Reading the interface of a minibinder against a DUF2383 protein

We start with an 82-residue minibinder that lays two of its three helices against a largely helical target, a DUF2383 domain-containing protein from Mycoplasmatota. All the structures and outcomes here are computed, and none is measured.

The target sequence: MAENKNALDELNKGCTIGIEAINSLMNKVNNHELKNTLEKLLKIYDKIEDKIHVQYNKYSGEEPHEIGSFEKVMTNYMSNMKTMMDHTDSKIVEVILQGINMGIIEGRKIINNKKIDKAVEKLLKEFIDDQEKIIEDLKKYL

The starting binder: NYILAFFRFLLPIAQDILTNQEEVPKENLDIIADIIDYIDKSSSKMKKENPDDKDIVESVKLTKELVKESRKLLAKRYKKLN

The binder's first helix makes most of the contacts. Its Y2 sits by target G14 and G103, and its F6, F9, I13 and I17 follow a nonpolar surface rich in methionine. Binder R8 and D16 form salt bridges with target E106 and K91. From the second helix, I31, I32, I35 and Y38 cover the target stretch from F70 to M84. Every mutation is in the binder, and we compare each variant with the working design, the best one so far.

Y2F+P12L leaves the binder's predicted hold on the target tighter, and becomes the working design. Without the tyrosine hydroxyl, position 2 gives up hydrogen bonds to the backbone of target G103 and G107, but the ring now reaches L11 and F127. That suggests a site suited to a purely nonpolar ring. L12 only grazes target M102, though replacing proline may steady the helix, so either mutation could be responsible.

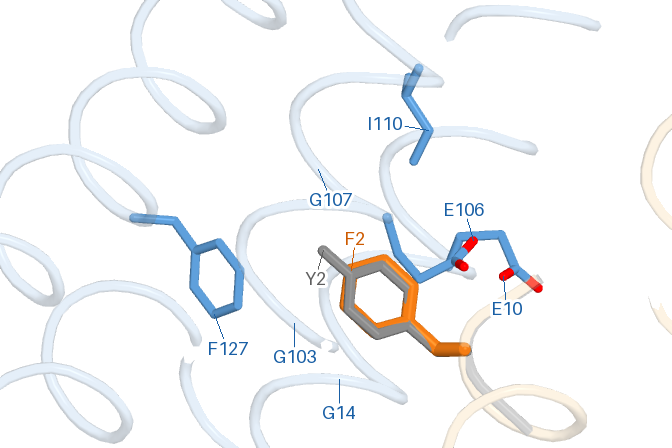
Y2F, with the old side chain gray, the new one orange and target residues including G14, G103 and F127 blue. Dashes in these pictures mark polar contacts in a single prediction; the discussion ignores those that don't recur across predictions.

In this binder, A14Q+Q21Y reduces predicted binding. Q14 gains a hydrogen bond to target N80, while Y21 trades a hydrogen bond to the backbone of target M84 for contact with M84 and M85. Binder I13 and I31 lose methionine contacts, and the R8 salt bridge goes. The new interactions apparently do not repay those losses.

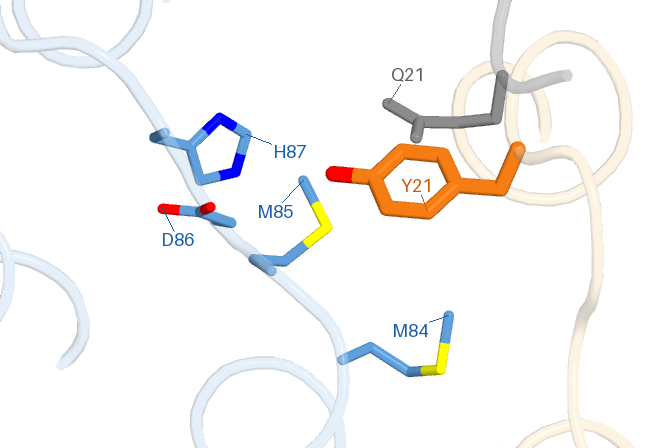
Q21Y beside target M84, M85, D86 and H87.

If you make A5Y+F6M+I31H, predicted binding goes down sharply. Y5 adds contacts, including a hydrogen bond to the backbone of target G99. But M6 lacks the old ring's contact with target F70, H31 loses N80, and binder F2 slips off G103. A bulky tyrosine might displace the helix, or the ring at 6 might be missed; this variant cannot separate them.

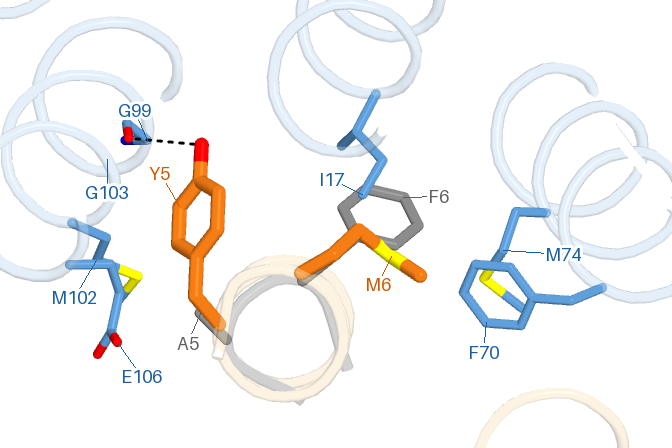
F6M and A5Y among target I17, M74, M102 and E106.

Applied to the working design, F9L+D34N favors binding in the model, and we keep both mutations. L9 retains target Q98 and M102 but gives up M78, V95 and G99, while position 34 skims Y77 as before. The contacts do not explain the gain. Leucine may fit more comfortably, or removing a charge at 34 may help.

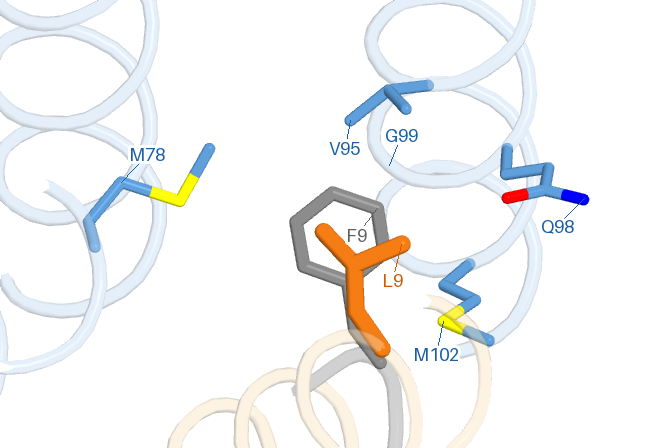
F9L with target M78, V95, Q98, G99 and M102.

F6V+L12D leaves the modelled hold far looser. F6 spans target I17, M74 and M78, whereas the short valine reaches only I17, probably leaving a gap against the methionines. D12 loses leucine's light touch on target M102. Both valine and aspartate are also poorer helix formers than the residues they replace.

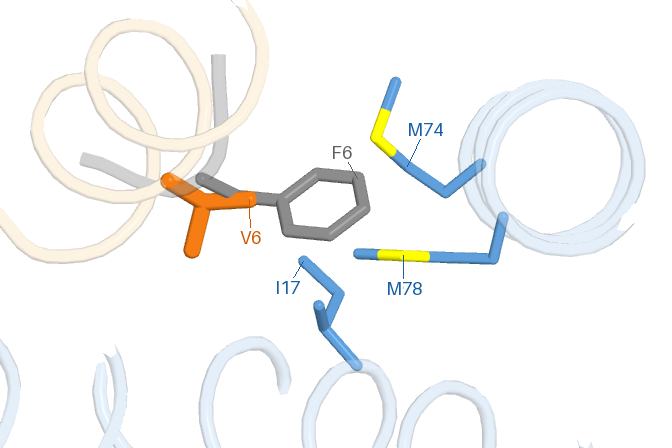
F6V with target I17, M74 and M78.

On the second helix, I31S+N34F+I35V greatly reduces predicted binding. S31 loses target M84, V35 loses M81, and the new ring at 34 merely brushes N76. Binder Y38 also parts from target Y77. A reasonable inference is that shrinking both isoleucines strips away nonpolar cover that F34 cannot replace.

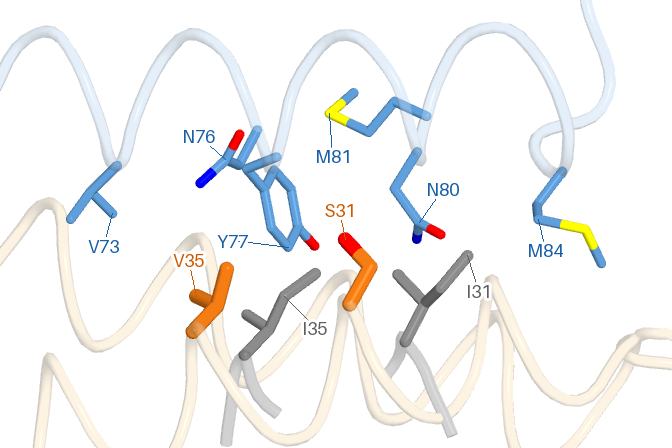
I35V and I31S facing target Y77, N80, M81 and M84.

If you make N1S+V67I, predicted binding stays about where it is, and the working design is unchanged. Position 1 hydrogen-bonds to target E106 through its backbone, which serine can do as well as asparagine. Position 67, on the binder's third helix, has no lasting target contact either way.

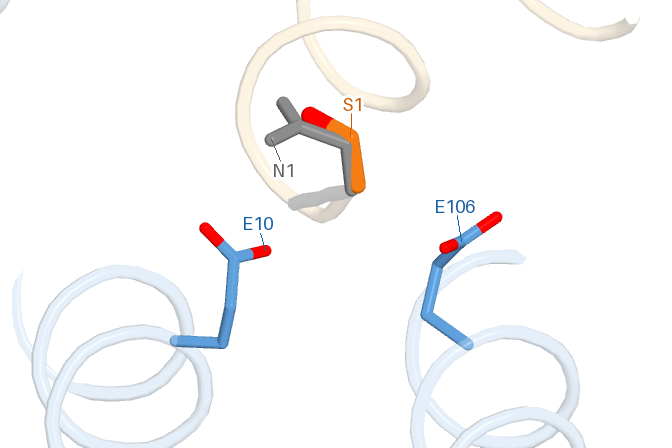
N1S near target E10 and E106.

Applied to the working design, F6L+A14M+D16E is computed to disfavor binding strongly. L6 keeps target I17 but meets M102 in place of M74 and M78. M14 rests on target M81 and E16 preserves the pairing with K91, although binder R8 loses its salt bridge. The missing ring is a plausible cause, with the other mutations not ruled out.

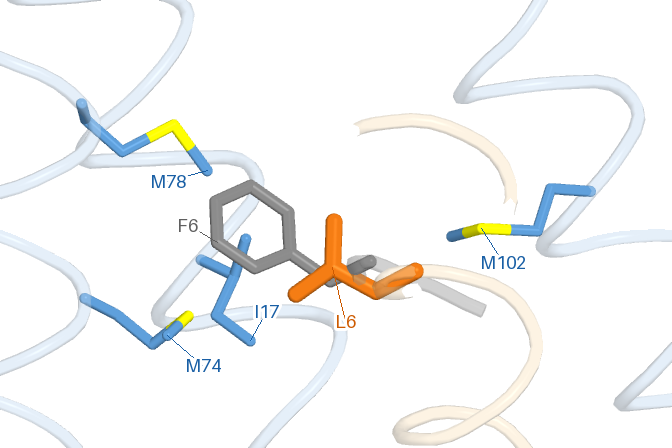
F6L with target I17, M74, M78 and M102.

F6Y+R8G+Q21T leaves the predicted hold much looser. Y6 still meets target I17 and M74, but exchanges M78 for F70 and M102, and brings a hydroxyl into nonpolar surroundings. Glycine at 8 removes the salt bridge to target E106 and probably weakens the helix, so we cannot simply blame the tyrosine. T21 keeps the hydrogen bond to the backbone of target M84.

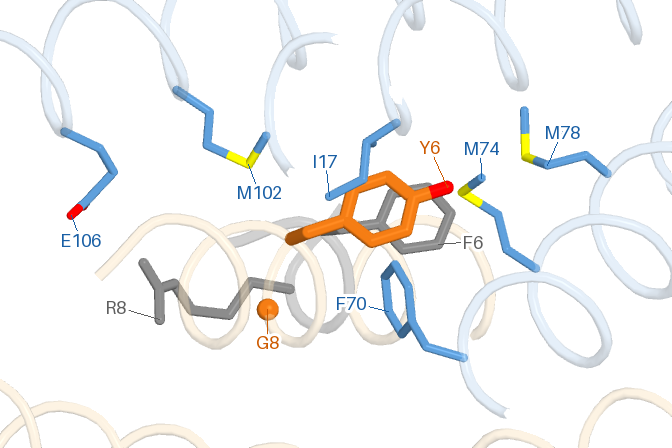
F6Y and R8G with target I17, M74, M78 and E106.

In this binder, L18M+L62A+K72E boosts predicted binding, and all three mutations join the working design. None of these positions makes steady contact with the target, before or after, and the only interface change is that binder I3 leaves target K13. The contacts offer no explanation; an effect on the binder's own fold or charge is possible.

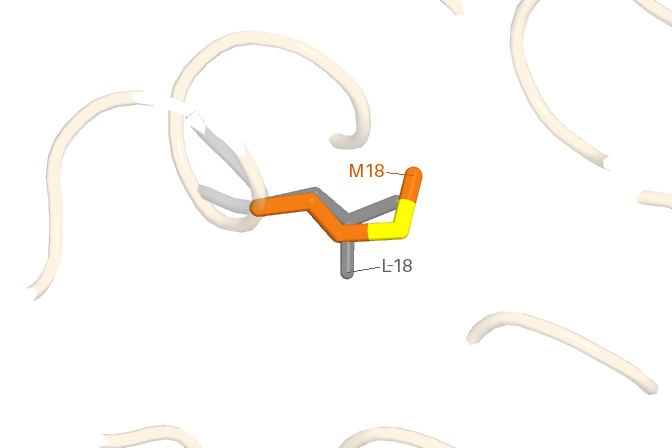
L18M, with no target residue close enough to be drawn.

If you make F2V+L10A, modelled binding falls steeply. V2 keeps its backbone hydrogen bond to target E10 but no longer reaches G14, G103 or F127. Glycines leave room on a helix surface, which a ring can fill and valine probably cannot. Meanwhile, the leucine at 10 lay against target Y77 and M81, and alanine meets only M78.

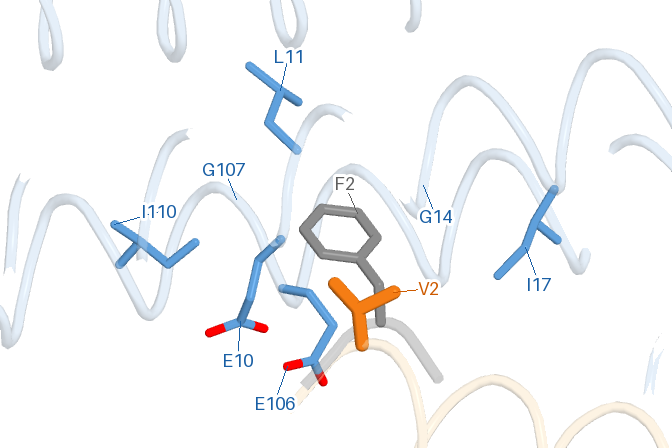
F2V with target E10, G14, E106 and G107.

Applied to the working design, F2M+F7M disfavors predicted binding. M2 preserves most of the ring's contacts, including target F127, but loses G103. M7 keeps target F70 and adds M74. Since coverage is so similar, the cost may lie in exchanging flat, rigid rings for flexible chains.

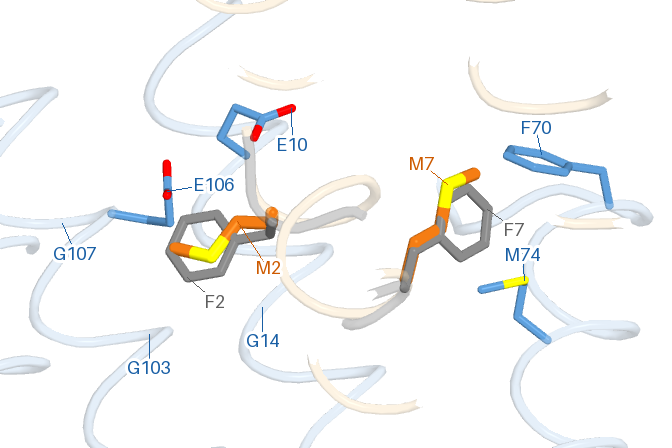
F2M and F7M with target G14, F70, M74 and G103.

F6L+L9I+A14M leaves the computed hold far looser. I9 and M14 have the same target partners as their predecessors, but L6 is left with I17 alone. Binder R8 loses target E106, and binder L10 loses Y77. Again, giving up the ring at 6 coincides with losing target M74 and M78, though A14M accompanies F6L both times and could share the blame.

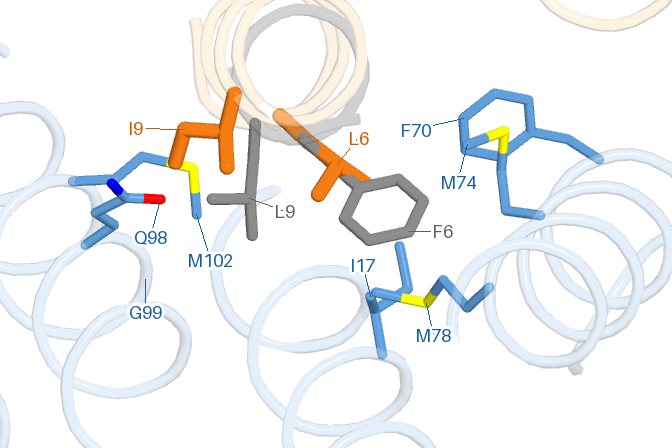
F6L and L9I with target I17, M74, Q98 and M102.

In this binder, I35M+D53I reduces predicted binding. M35 touches target Y77 and M81 just as isoleucine does, and loop position 53 stays clear of the target. Nearby, binder D55 loses its salt bridge to target K109, but also escapes the like charge of E106. These contacts give no clear reason for the decline.

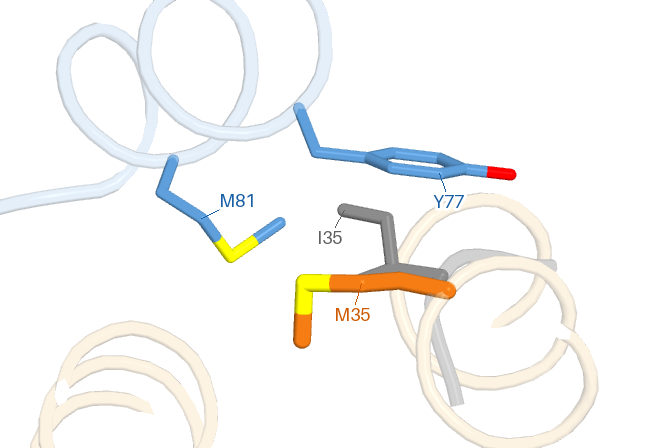
I35M against target Y77 and M81.

If you make N1Q+A5S+I17F, expected binding goes down a long way. Q1 keeps the backbone bond to target E106, and S5 gains a hydrogen bond to that residue, while binder R8 loses its salt bridge there. F17 holds target M84 but not M85, and binder F6 and I13 lose contacts too. The larger ring may seat the helix less well.

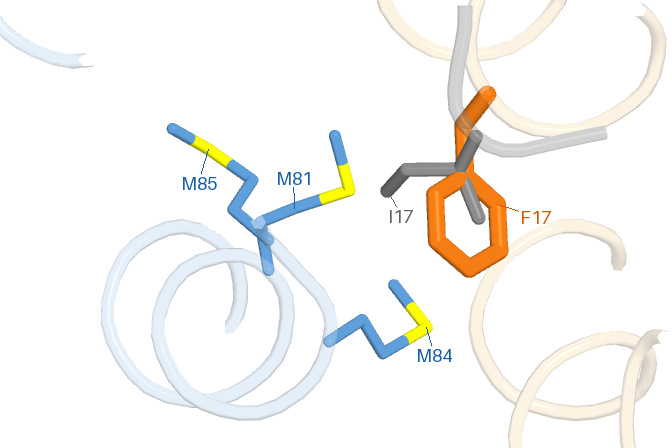
I17F with target M81, M84 and M85.

Applied to the working design, A5S+F7L+D16E disfavors binding in the model. Once more S5 bonds to target E106 while binder R8 lets go, so the two may compete. L7 loses the ring's contact with target F70. E16 still pairs with target K91, but its longer side chain brings a negative charge near E94, which may repel it.

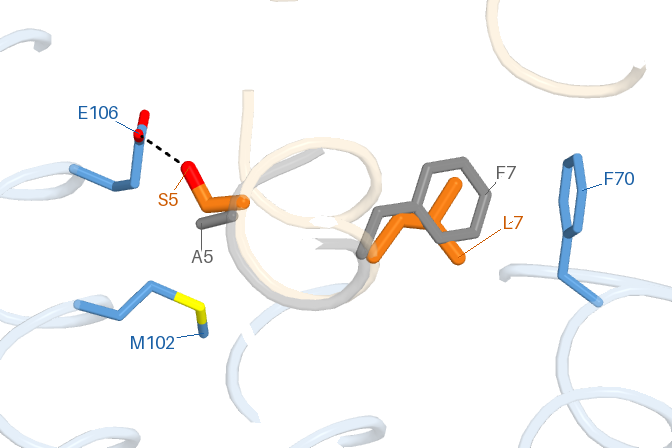
A5S and F7L with target F70, M102 and E106.

F2K+D16W leaves the predicted hold far looser, and the model cannot place the binder reliably, so there are no new contacts to read. Chemically, lysine puts a charge where the ring met target F127, and tryptophan cannot form the salt bridge to K91. Either could be costly.

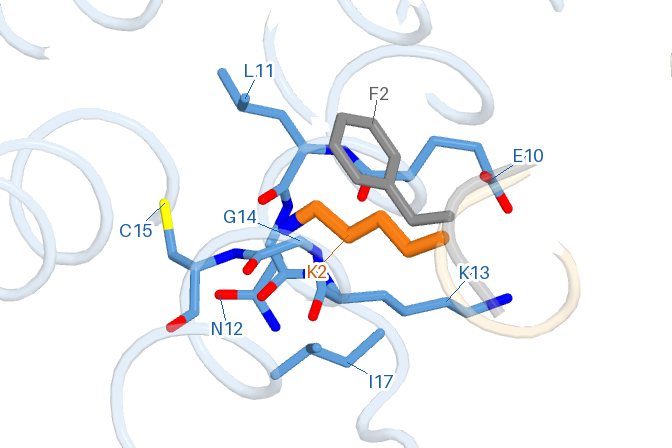
F2K laid onto the earlier design's pose, near target E10, L11, G14 and I17.

In this binder, L9M+I17A sharply reduces predicted binding. M9 loses target M102 and only brushes V95, Q98 and G99. A17 loses target M85 and scarcely reaches M84, and the binder's R8 salt bridge goes as well. The likely problem is thinner nonpolar contact at two places along the same helix.

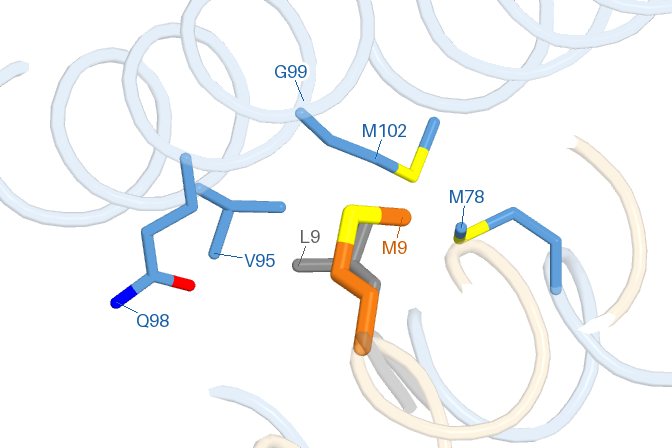
L9M with target V95, Q98, G99 and M102.

The best design overall carries Y2F+P12L, F9L+D34N and L18M+L62A+K72E. It is predicted to bind far better than the starting design, and its modelled interface is a confident one.

The final sequence: NFILAFFRLLLLIAQDIMTNQEEVPKENLDIIANIIDYIDKSSSKMKKENPDDKDIVESVKATKELVKESRELLAKRYKKLN

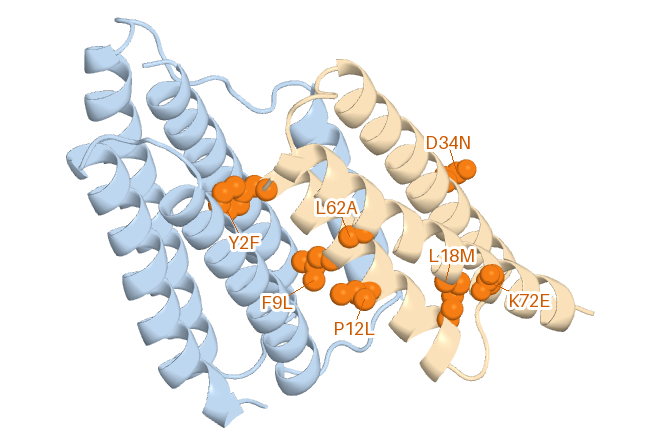
The final complex, with the target pale blue, the binder pale orange and the side chains that differ from the start as orange spheres.

So what does this target want? Mutations always came in groups, which makes any single assignment an inference, but the predictions favor a closely fitted nonpolar face on the binder's first helix. They favor phenylalanine at 2, by target G14, G103 and F127, and phenylalanine at 6, across target I17, M74 and M78. Every variant that replaces F6 fares far worse in the model. They also favor F7 against target F70, and medium-sized aliphatic side chains farther along: L9 on target Q98 and M102, L10 on Y77 and M81, I13 on M81 and V95, and I17 on M84 and M85.

On the binder's second helix, the favored design keeps isoleucines at 31, 32 and 35, along target Y77, N80, M81 and M84, with Y38 beside F70 and V73. Around the edges, it keeps binder R8 paired with target E106, D16 with K91, and D55 with K109, and a hydrogen bond from Q21 to the backbone of M84. Position 1 appears more forgiving, probably because it bonds through its backbone.

The predictions argue against shrinking the main nonpolar side chains, swapping the rings at 2, 6 and 7 for flexible chains, putting a charge at 2, or enlarging the alanines at 5 and 14. More contacts do not guarantee better predicted binding, and positions away from the interface can still change it.